Student: The target is a DUF4248 domain-containing protein from Aquimarina: MSGTIGKTNKRYKAVSKTVLHQAYQCSPYTFRQWIKKINRKLGSYSGGLYTPKQVKIIIDHLGEPPLLEDVIYQSKY
The starting antibody Fv, numbered sequentially along each chain, is: VH: EVQLVESGGGLVKPGGSLKLSCTASGFTFSNYGMSWVRQTPEKRLEWVAFISSSGSYTYYPDTVKGRFTISRDNAENTLYLQMSSLKSEDTAIYYCARRNMMFLDYWGLGTTLTVSS VL: DIQMTQSPSSLSASLGGRVTITCKASQDIYGPLAWYQHKPGKGPRLLIHYANTLQPGIPSRFSGSGSGRDYSFSISNLEPEDVATYYCLQGYYYGSFGAGTKLELK

Backbone model:
């Protein structure tokens, strides 16, 4: 399938810090240190969840977690 | 298997410009951030540029900031490095490397840039 | 930027021996420390990531350890194919390399 812009975008879930650091298979403390350098870009963590936009910023910075399925919708066409 | 093939190296005079390319295959290119890393004649490895998987985030060390631009075309599985205002200290072998979880797990064989009068 | 101080700059050792290379970071890096093997004419080869985790297919005679700022890499039972230059990389903040260690056999 030749790529047309927009057809292959991942859809990230809104997920808690706990879901994220577990997906990265690291402790909450380690995870906080890993994202410390992008805290300004991330903005605040409110309501117990990172938004899909914030999840994308984290994944752009750290790379995809080992348990990626925990943070994306399983897209079906 | 993962393959990264760099091209576009050559001989350039100081102040010149050159664009490097890296063609990727064997993996979903758009899922990975990518870097350019260079090896100087002194055998030092120097990170040169980073671009996120979507292309929305780039970062450069001060040594090249403003002179080098990393970009990617996810539809063509290709990474680019546009270099301008080249200096003799930019002489190096330039490697394309795939970022996986804060590490560079696969590298190409490199393409050589020589900046000389 | 995070500076990685790698030592020694060169080593000479006998077949079957053991060598140890160190890297010290200018600040805590919280785990993402990698070790690479580089031979002329090839791209660097990832041996170890997260300080002590071997990449698939890498022999167990390669090992790594450390935390915080202080990291070590060892090769036991040295073989001729181990002649190479070795580099550490911190992946915590956009990557920076140690200066490298050239390994030769006596």
């Amino acid at each position: 399938m030749s790529g047309t812009i927009g057809k292959t975008n991942k859809r990230y879930k809104a997920v808690s810090k706990t879901v994220l650091h577990q997906a990265y298979q690291c402790s909450p403390y380690t995870f906080r240190q890993w994202i410390k350098k992008i805290n300004r870009k991330l903005g605040s963590y409110s309501g117990g969840l990172y938004t899909p936009k914030q999840v994308k910023i984290i994944i752009d910075h750290l790379g995809e977690p080992p348990l990626l399925e925990d943070v994306i919708y399983q897209s079906k066409y | 298997e993962v393959q990264l093939v760099e091209s576009g190296g050559g001989l350039v005079k100081p102040g010149g410009s050159l664009k490097l390319s890296c063609t990727a295959s064997g993996f979903t290119f758009s899922n990975y951030g990518m870097s350019w890393v260079r090896q100087t004649p002194e055998k030092r490895l120097e990170w040169v540029a980073f671009i996120s998987s979507s292309g929305s985030y780039t970062y450069y060390p001060d040594t090249v900031k403003g002179r080098f631009t990393i970009s990617r075309d996810n539809a063509e599985n290709t990474l680019y490095l546009q270099m301008s205002s080249l200096k003799s200290e930019d002489t190096a072998i330039y490697y394309c490397a795939r970022r996986n979880m804060m590490f560079l797990d696969y590298w190409g064989l490199g393409t050589t840039l020589t900046v000389s009068s | 930027d995070i500076q990685m101080t790698q030592s020694p700059s060169s080593l000479s050792a006998s077949l079957g021996g053991r060598v140890t290379i160190t890297c010290k970071a200018s600040q805590d890096i919280y785990g993402p420390l990698a070790w690479y093997q580089h031979k002329p004419g090839k791209g660097p080869r990832l041996l170890i990531h997260y300080a002590n985790t071997l990449q698939p297919g890498i022999p167990s005679r390669f090992s790594g350890s450390g935390s915080g700022r202080d990291y070590s890499f060892s090769i036991s039972n040295l073989e001729p194919e181990d002649v190479a230059t070795y580099y550490c990389l911190q992946g915590y903040y956009y990557g920076s390399f140690g200066a490298g260690t050239k390994l030769e056999l006596k």

Tutor: Every structure and binding effect here is computed rather than measured.

Student: In round one, would heavy-chain S52I with light-chain P32A tighten or loosen the grip on the target?

Tutor: Loosen it, by prediction. Heavy-chain Ser52 rests against target Asp60, and light-chain Pro32 grazes target Trp34. Isoleucine may suit an acidic neighbour poorly, but the variant has no reliable pose to show it. The starting design remains the template, our best so far.

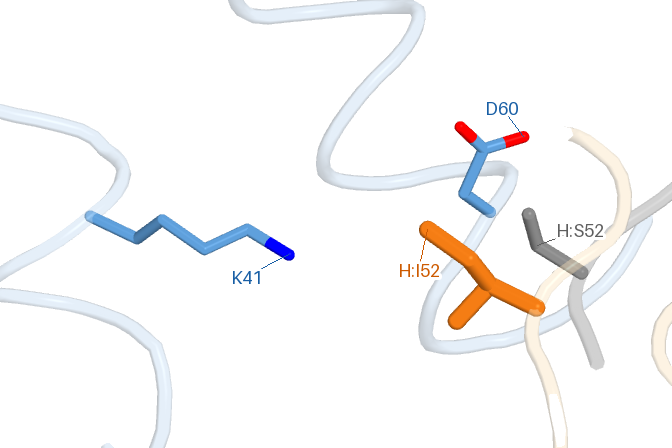
Heavy-chain S52I beside target Lys41 and Asp60, with the old side chain gray, the new one orange and target residues blue. These views use one predicted model apiece and draw its polar contacts as dashes; the text goes by what most predictions agree on, which may be fewer bonds.

Student: What verdict would you give heavy-chain M101G?

Tutor: Unfavourable; predicted binding drops sharply. Met101 lies against target Tyr24. The variant cannot be placed confidently, but glycine probably forfeits that hydrophobic contact and slackens the loop.

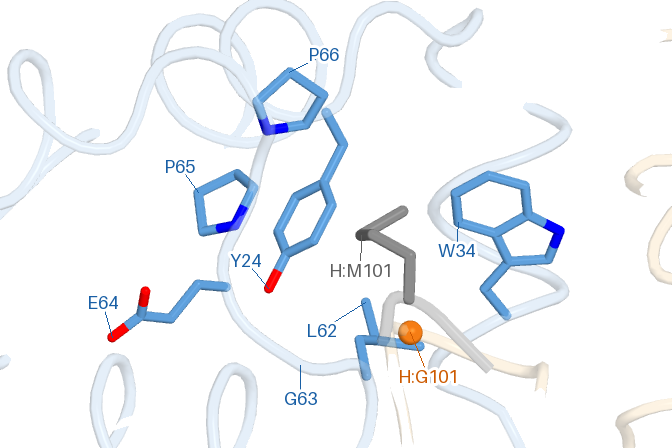
Heavy-chain M101G laid onto the earlier pose, with target Tyr24, Trp34 and Pro66.

Student: Explain what heavy-chain S54D with light-chain Y30Q does.

Tutor: It impairs modelled binding. Heavy-chain Ser54 hydrogen-bonds to target Lys56, while light-chain Tyr30 leans on target Tyr29 and Gln33 and bonds through its backbone to Trp34. The new contacts are uncertain, and neither edit can be singled out.

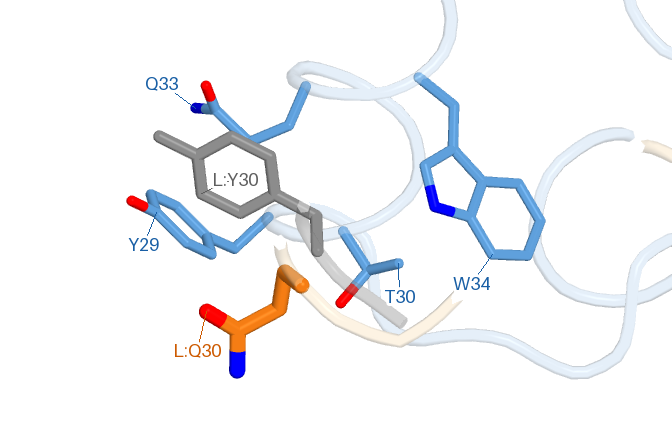
Light-chain Y30Q laid onto the earlier pose, with target Tyr29, Gln33 and Trp34.

Student: Do heavy-chain N31T, S54E and M102I with light-chain Y30R damage the interface?

Tutor: Yes, predicted binding suffers greatly. Heavy-chain Asn31 hydrogen-bonds to target Lys10, and heavy-chain Met102 nestles against target Trp34 and Leu62. Branched isoleucine may fit there less well than flexible methionine, but four edits and an unsettled pose leave the cause open.

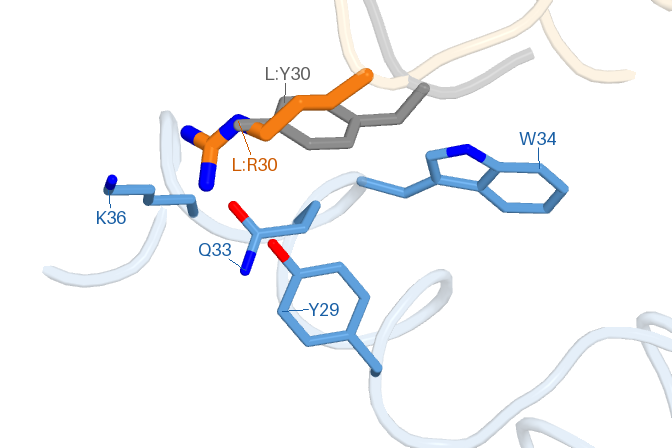
Light-chain Y30R laid onto the earlier pose, with target Gln33, Trp34 and Lys36.

Student: Following light-chain Y93D, how does the binder compare with the template?

Tutor: It is predicted to bind better. Tyr93 simply rests against target Lys37; aspartate keeps that contact and adds a salt bridge. The charge pairing seems to outweigh light-chain Tyr92 losing touch with the same lysine. Y93D joins the template.

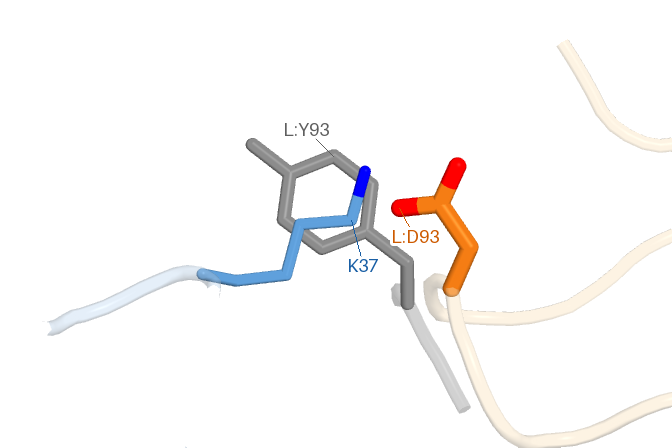
Light-chain Y93D beside target Lys37.

Student: Would heavy-chain S52L and M102I with light-chain Y30T and Y94L tighten or loosen the grip?

Tutor: Loosen it greatly, as modelled. All four original residues touch the target, including light-chain Tyr94, which hydrogen-bonds to target His61. A leucine side chain cannot do that, though no dependable pose shows which change matters.

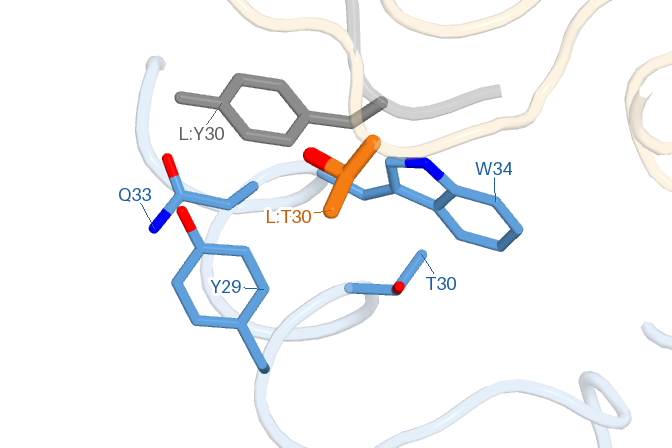
Light-chain Y30T with target Tyr29, Gln33 and Trp34.

Student: What is your verdict on light-chain Y30G alone?

Tutor: Unfavourable; computed binding falls steeply, and the pose is unresolved. Glycine leaves no side chain to meet target Gln33 and may make the loop too mobile.

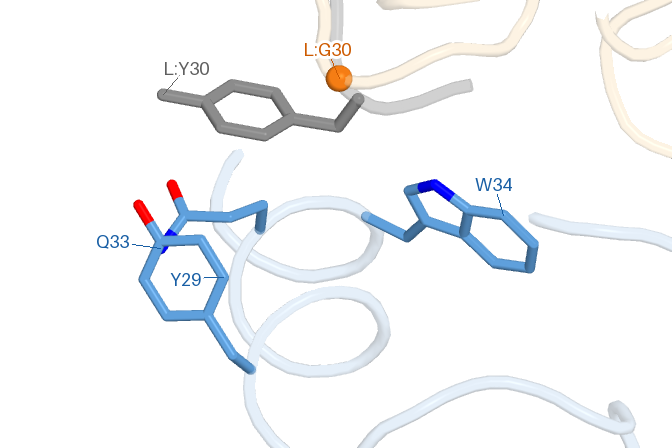
Light-chain Y30G laid onto the earlier pose, with target Tyr29, Gln33 and Trp34.

Student: Explain what heavy-chain S56N, Y57S and M101K with light-chain Y30Q do.

Tutor: They severely impair predicted binding. In the template's heavy chain, Ser56 hydrogen-bonds to target Asp60, Tyr57 covers target Lys41, Ile57 and Asp60, and Met101 meets target Tyr24 and Trp34. Burying a charge against those rings could be costly, but the edits are confounded and their new contacts unknown.

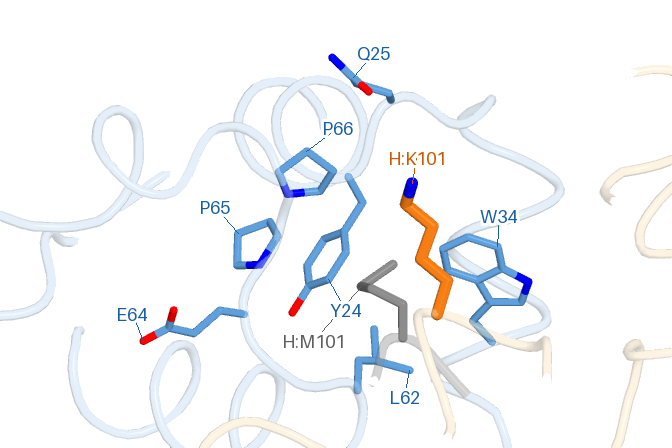
Heavy-chain M101K with target Tyr24, Trp34 and Leu62.

Student: Can you tell me whether light-chain Y50L damages the interface?

Tutor: No, binding is expected to hold. Tyr50 presses on target Trp34, whereas leucine only brushes it, and heavy-chain Ser56 loses its bond to target Asp60. The ring appears dispensable, but the template stays as it is.

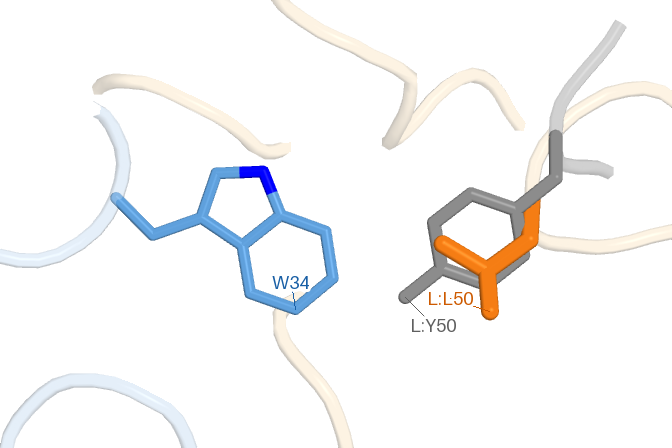
Light-chain Y50L beside target Trp34.

Student: Following light-chain Y30E and Y92F, how does the binder compare?

Tutor: Its predicted binding is far worse. Light-chain Tyr92 lies against target Gln33 and Trp34 and hydrogen-bonds to the Gln33 backbone. Phenylalanine lacks the hydroxyl, and Y30E alters the same patch. Either could matter; the variant has no trustworthy pose.

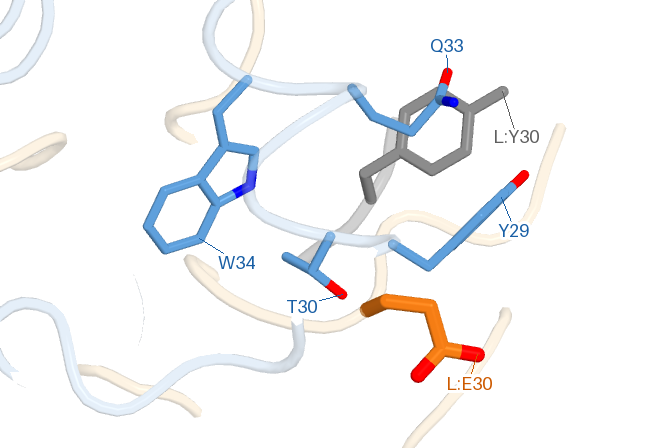
Light-chain Y30E with target Tyr29, Gln33 and Trp34.

Student: Would heavy-chain Y57F with light-chain P32R tighten or loosen the grip?

Tutor: Loosen it, by prediction. Heavy-chain Phe57 trades the tyrosine's partners for target Lys37, Ile38 and His61. Light-chain Arg32 reaches target Cys26, Trp34 and the Gln25 backbone. However, light-chain Tyr30 and Tyr50 lose contacts with target Trp34, which may outweigh those gains.

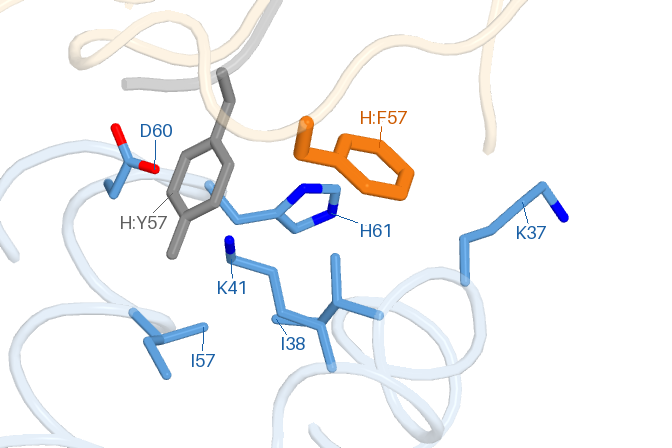
Heavy-chain Y57F with target Lys37, Ile38, Asp60 and His61.

Student: What verdict would you give heavy-chain F50K, S54V and G55Y with light-chain Y50L?

Tutor: Favourable; predicted binding rises greatly. Heavy-chain Ser54 only skimmed target Lys56 and Asp60, but valine settles against target Lys10 and Tyr12. Where heavy-chain Gly55 had no steady contact, tyrosine spans target Arg11, Tyr12 and Lys56 and hydrogen-bonds to the Tyr12 backbone. The pose shifts, giving up some contacts with target Asp60 while heavy-chain Gly33 and Ser53 gain bonds to target Glu64.

Heavy-chain Lys50 has no lasting target contact, and light-chain Leu50 meets target Trp34. The new packing at 54 and 55 is a plausible cause, though not isolated. All four edits enter the template.

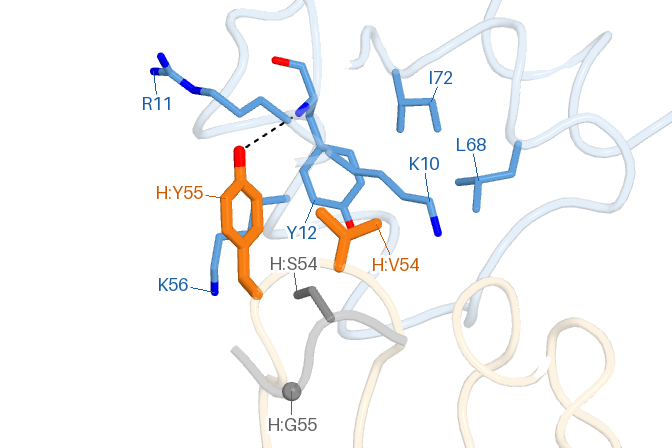
Heavy-chain S54V and G55Y, the old binder laid onto the new pose, with target Lys10, Arg11, Tyr12 and Lys56.

Student: Explain what heavy-chain S52R with light-chain D93W does.

Tutor: It badly impairs modelled binding. Heavy-chain Arg52 forms a salt bridge with target Asp60, which serine only grazed, but approaches the like charge of target Lys56. Light-chain residue 93 leaves target Lys37 for Asp60 and His61. The pose shifts, and heavy-chain Tyr55 loses its bond to target Tyr12 and its contact with Lys56, so bulk and repulsion may both contribute.

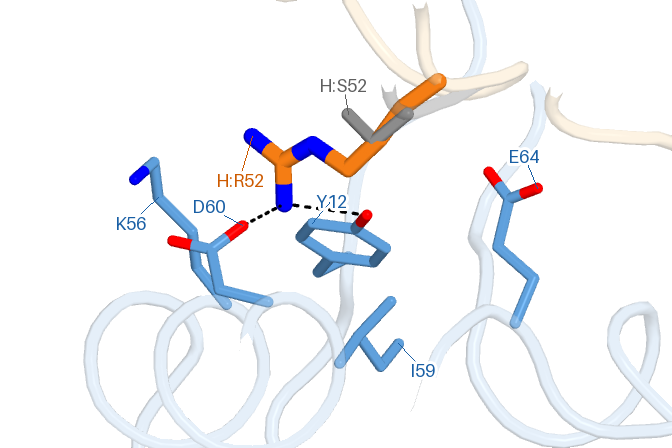
Heavy-chain S52R with target Tyr12, Lys56 and Asp60.

Student: Does heavy-chain V54S with light-chain P32L damage the interface?

Tutor: Yes, predicted binding suffers greatly. As the pose moves, heavy-chain residue 54 leaves target Lys10 and Tyr12 for Lys56 and Asp60, and heavy-chain Ser53 loses contacts with target Glu64. Light-chain Leu32 meets target Trp34 as proline did, which suggests, without proving, that losing valine matters more.

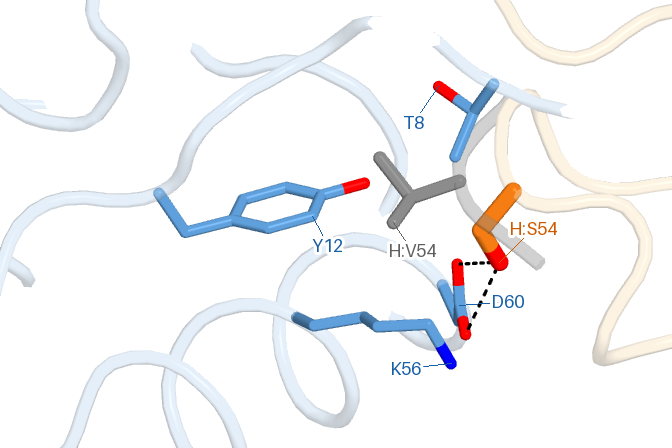
Heavy-chain V54S, the old binder laid onto the new pose, with target Tyr12, Lys56 and Asp60.

Student: Following heavy-chain S30Q, how does the binder compare?

Tutor: It is expected to bind comparably. The backbone bond from Ser30 to target Lys10 gives way to a glancing contact, so it seems to contribute little. The template keeps serine.

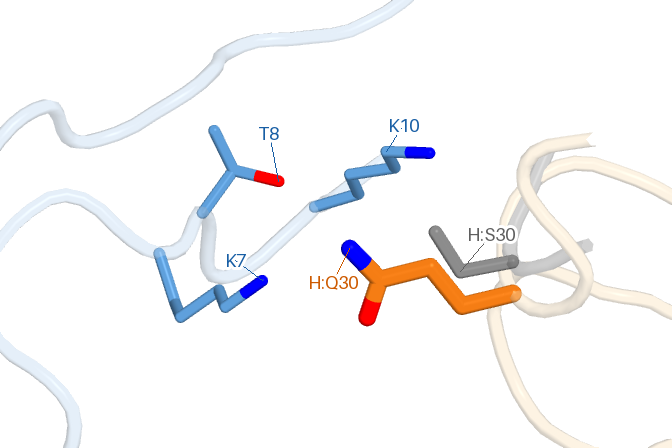
Heavy-chain S30Q with target Lys7, Thr8 and Lys10.

Student: Would heavy-chain S30I and S53L tighten or loosen the grip?

Tutor: Loosen it, as computed. Heavy-chain Ser53 hydrogen-bonds to target Glu64 through both backbone and hydroxyl; leucine merely touches it. The pose shifts, heavy-chain Ile30 bonds through its backbone to target Arg11, and heavy-chain Tyr55 loses its bond to target Tyr12. A greasy side chain probably suits Glu64 poorly.

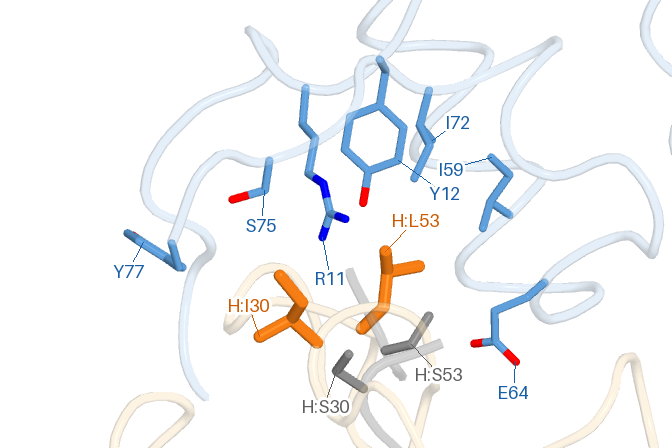
Heavy-chain S53L and S30I with target Arg11, Tyr12 and Glu64.

Student: What is your verdict on light-chain Y30K and Y94H?

Tutor: Favourable; predicted binding goes up, and both join the template. Their own contacts don't explain it. Light-chain Lys30 still meets target Gln33, but loses bonds to Trp34 and Lys36 and sits near the latter's like charge. Light-chain Tyr94 grazed target His61, while histidine has no steady partner. The gain may be indirect: light-chain Asp93 regains its salt bridge with target Lys37, and light-chain Tyr92 moves its bond from the target's Gln33 backbone to that of Lys37.

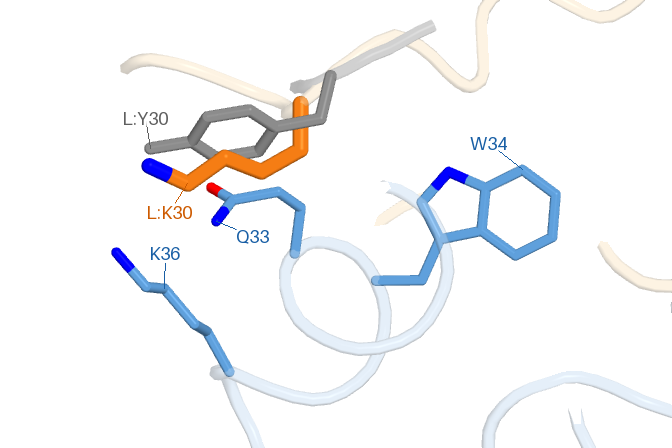
Light-chain Y30K with target Gln33, Trp34 and Lys36.

Student: Which design is best overall?

Tutor: That round's, with far better predicted binding than the start. It carries heavy-chain F50K, S54V and G55Y and light-chain Y30K, Y50L, Y93D and Y94H: VH: EVQLVESGGGLVKPGGSLKLSCTASGFTFSNYGMSWVRQTPEKRLEWVAKISSVYSYTYYPDTVKGRFTISRDNAENTLYLQMSSLKSEDTAIYYCARRNMMFLDYWGLGTTLTVSS VL: DIQMTQSPSSLSASLGGRVTITCKASQDIKGPLAWYQHKPGKGPRLLIHLANTLQPGIPSRFSGSGSGRDYSFSISNLEPEDVATYYCLQGYDHGSFGAGTKLELK

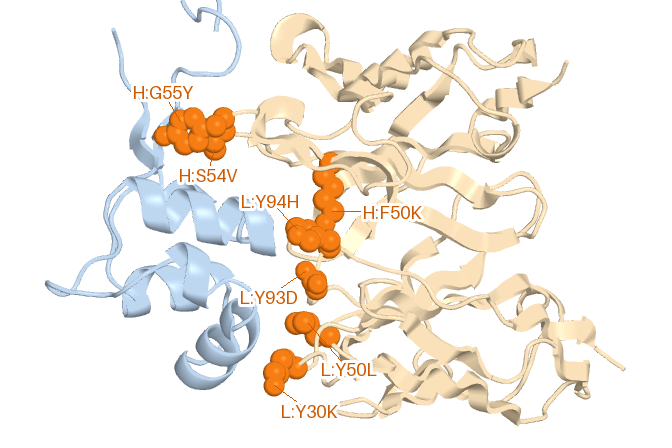
The whole final complex, target pale blue and binder pale orange, with side chains that differ from the start as orange spheres.

Student: What does this target want from a binder?

Tutor: The predictions favour hydrophobic cover for target Tyr24, Trp34 and Leu62 from heavy-chain Met101 and Met102, with light-chain Pro32, Leu50 and Tyr92 also around Trp34. They favour heavy-chain Val54 and Tyr55 along the target strand from Lys10 to Tyr12, a small hydrogen-bond donor at heavy-chain 53 for target Glu64, and an acid at light-chain 93 for target Lys37.

They disfavour glycine at heavy-chain 101 or light-chain 30. Bulky residues at heavy-chain 52 and isoleucine at heavy-chain 102 also look worth avoiding, though these appear only alongside other edits.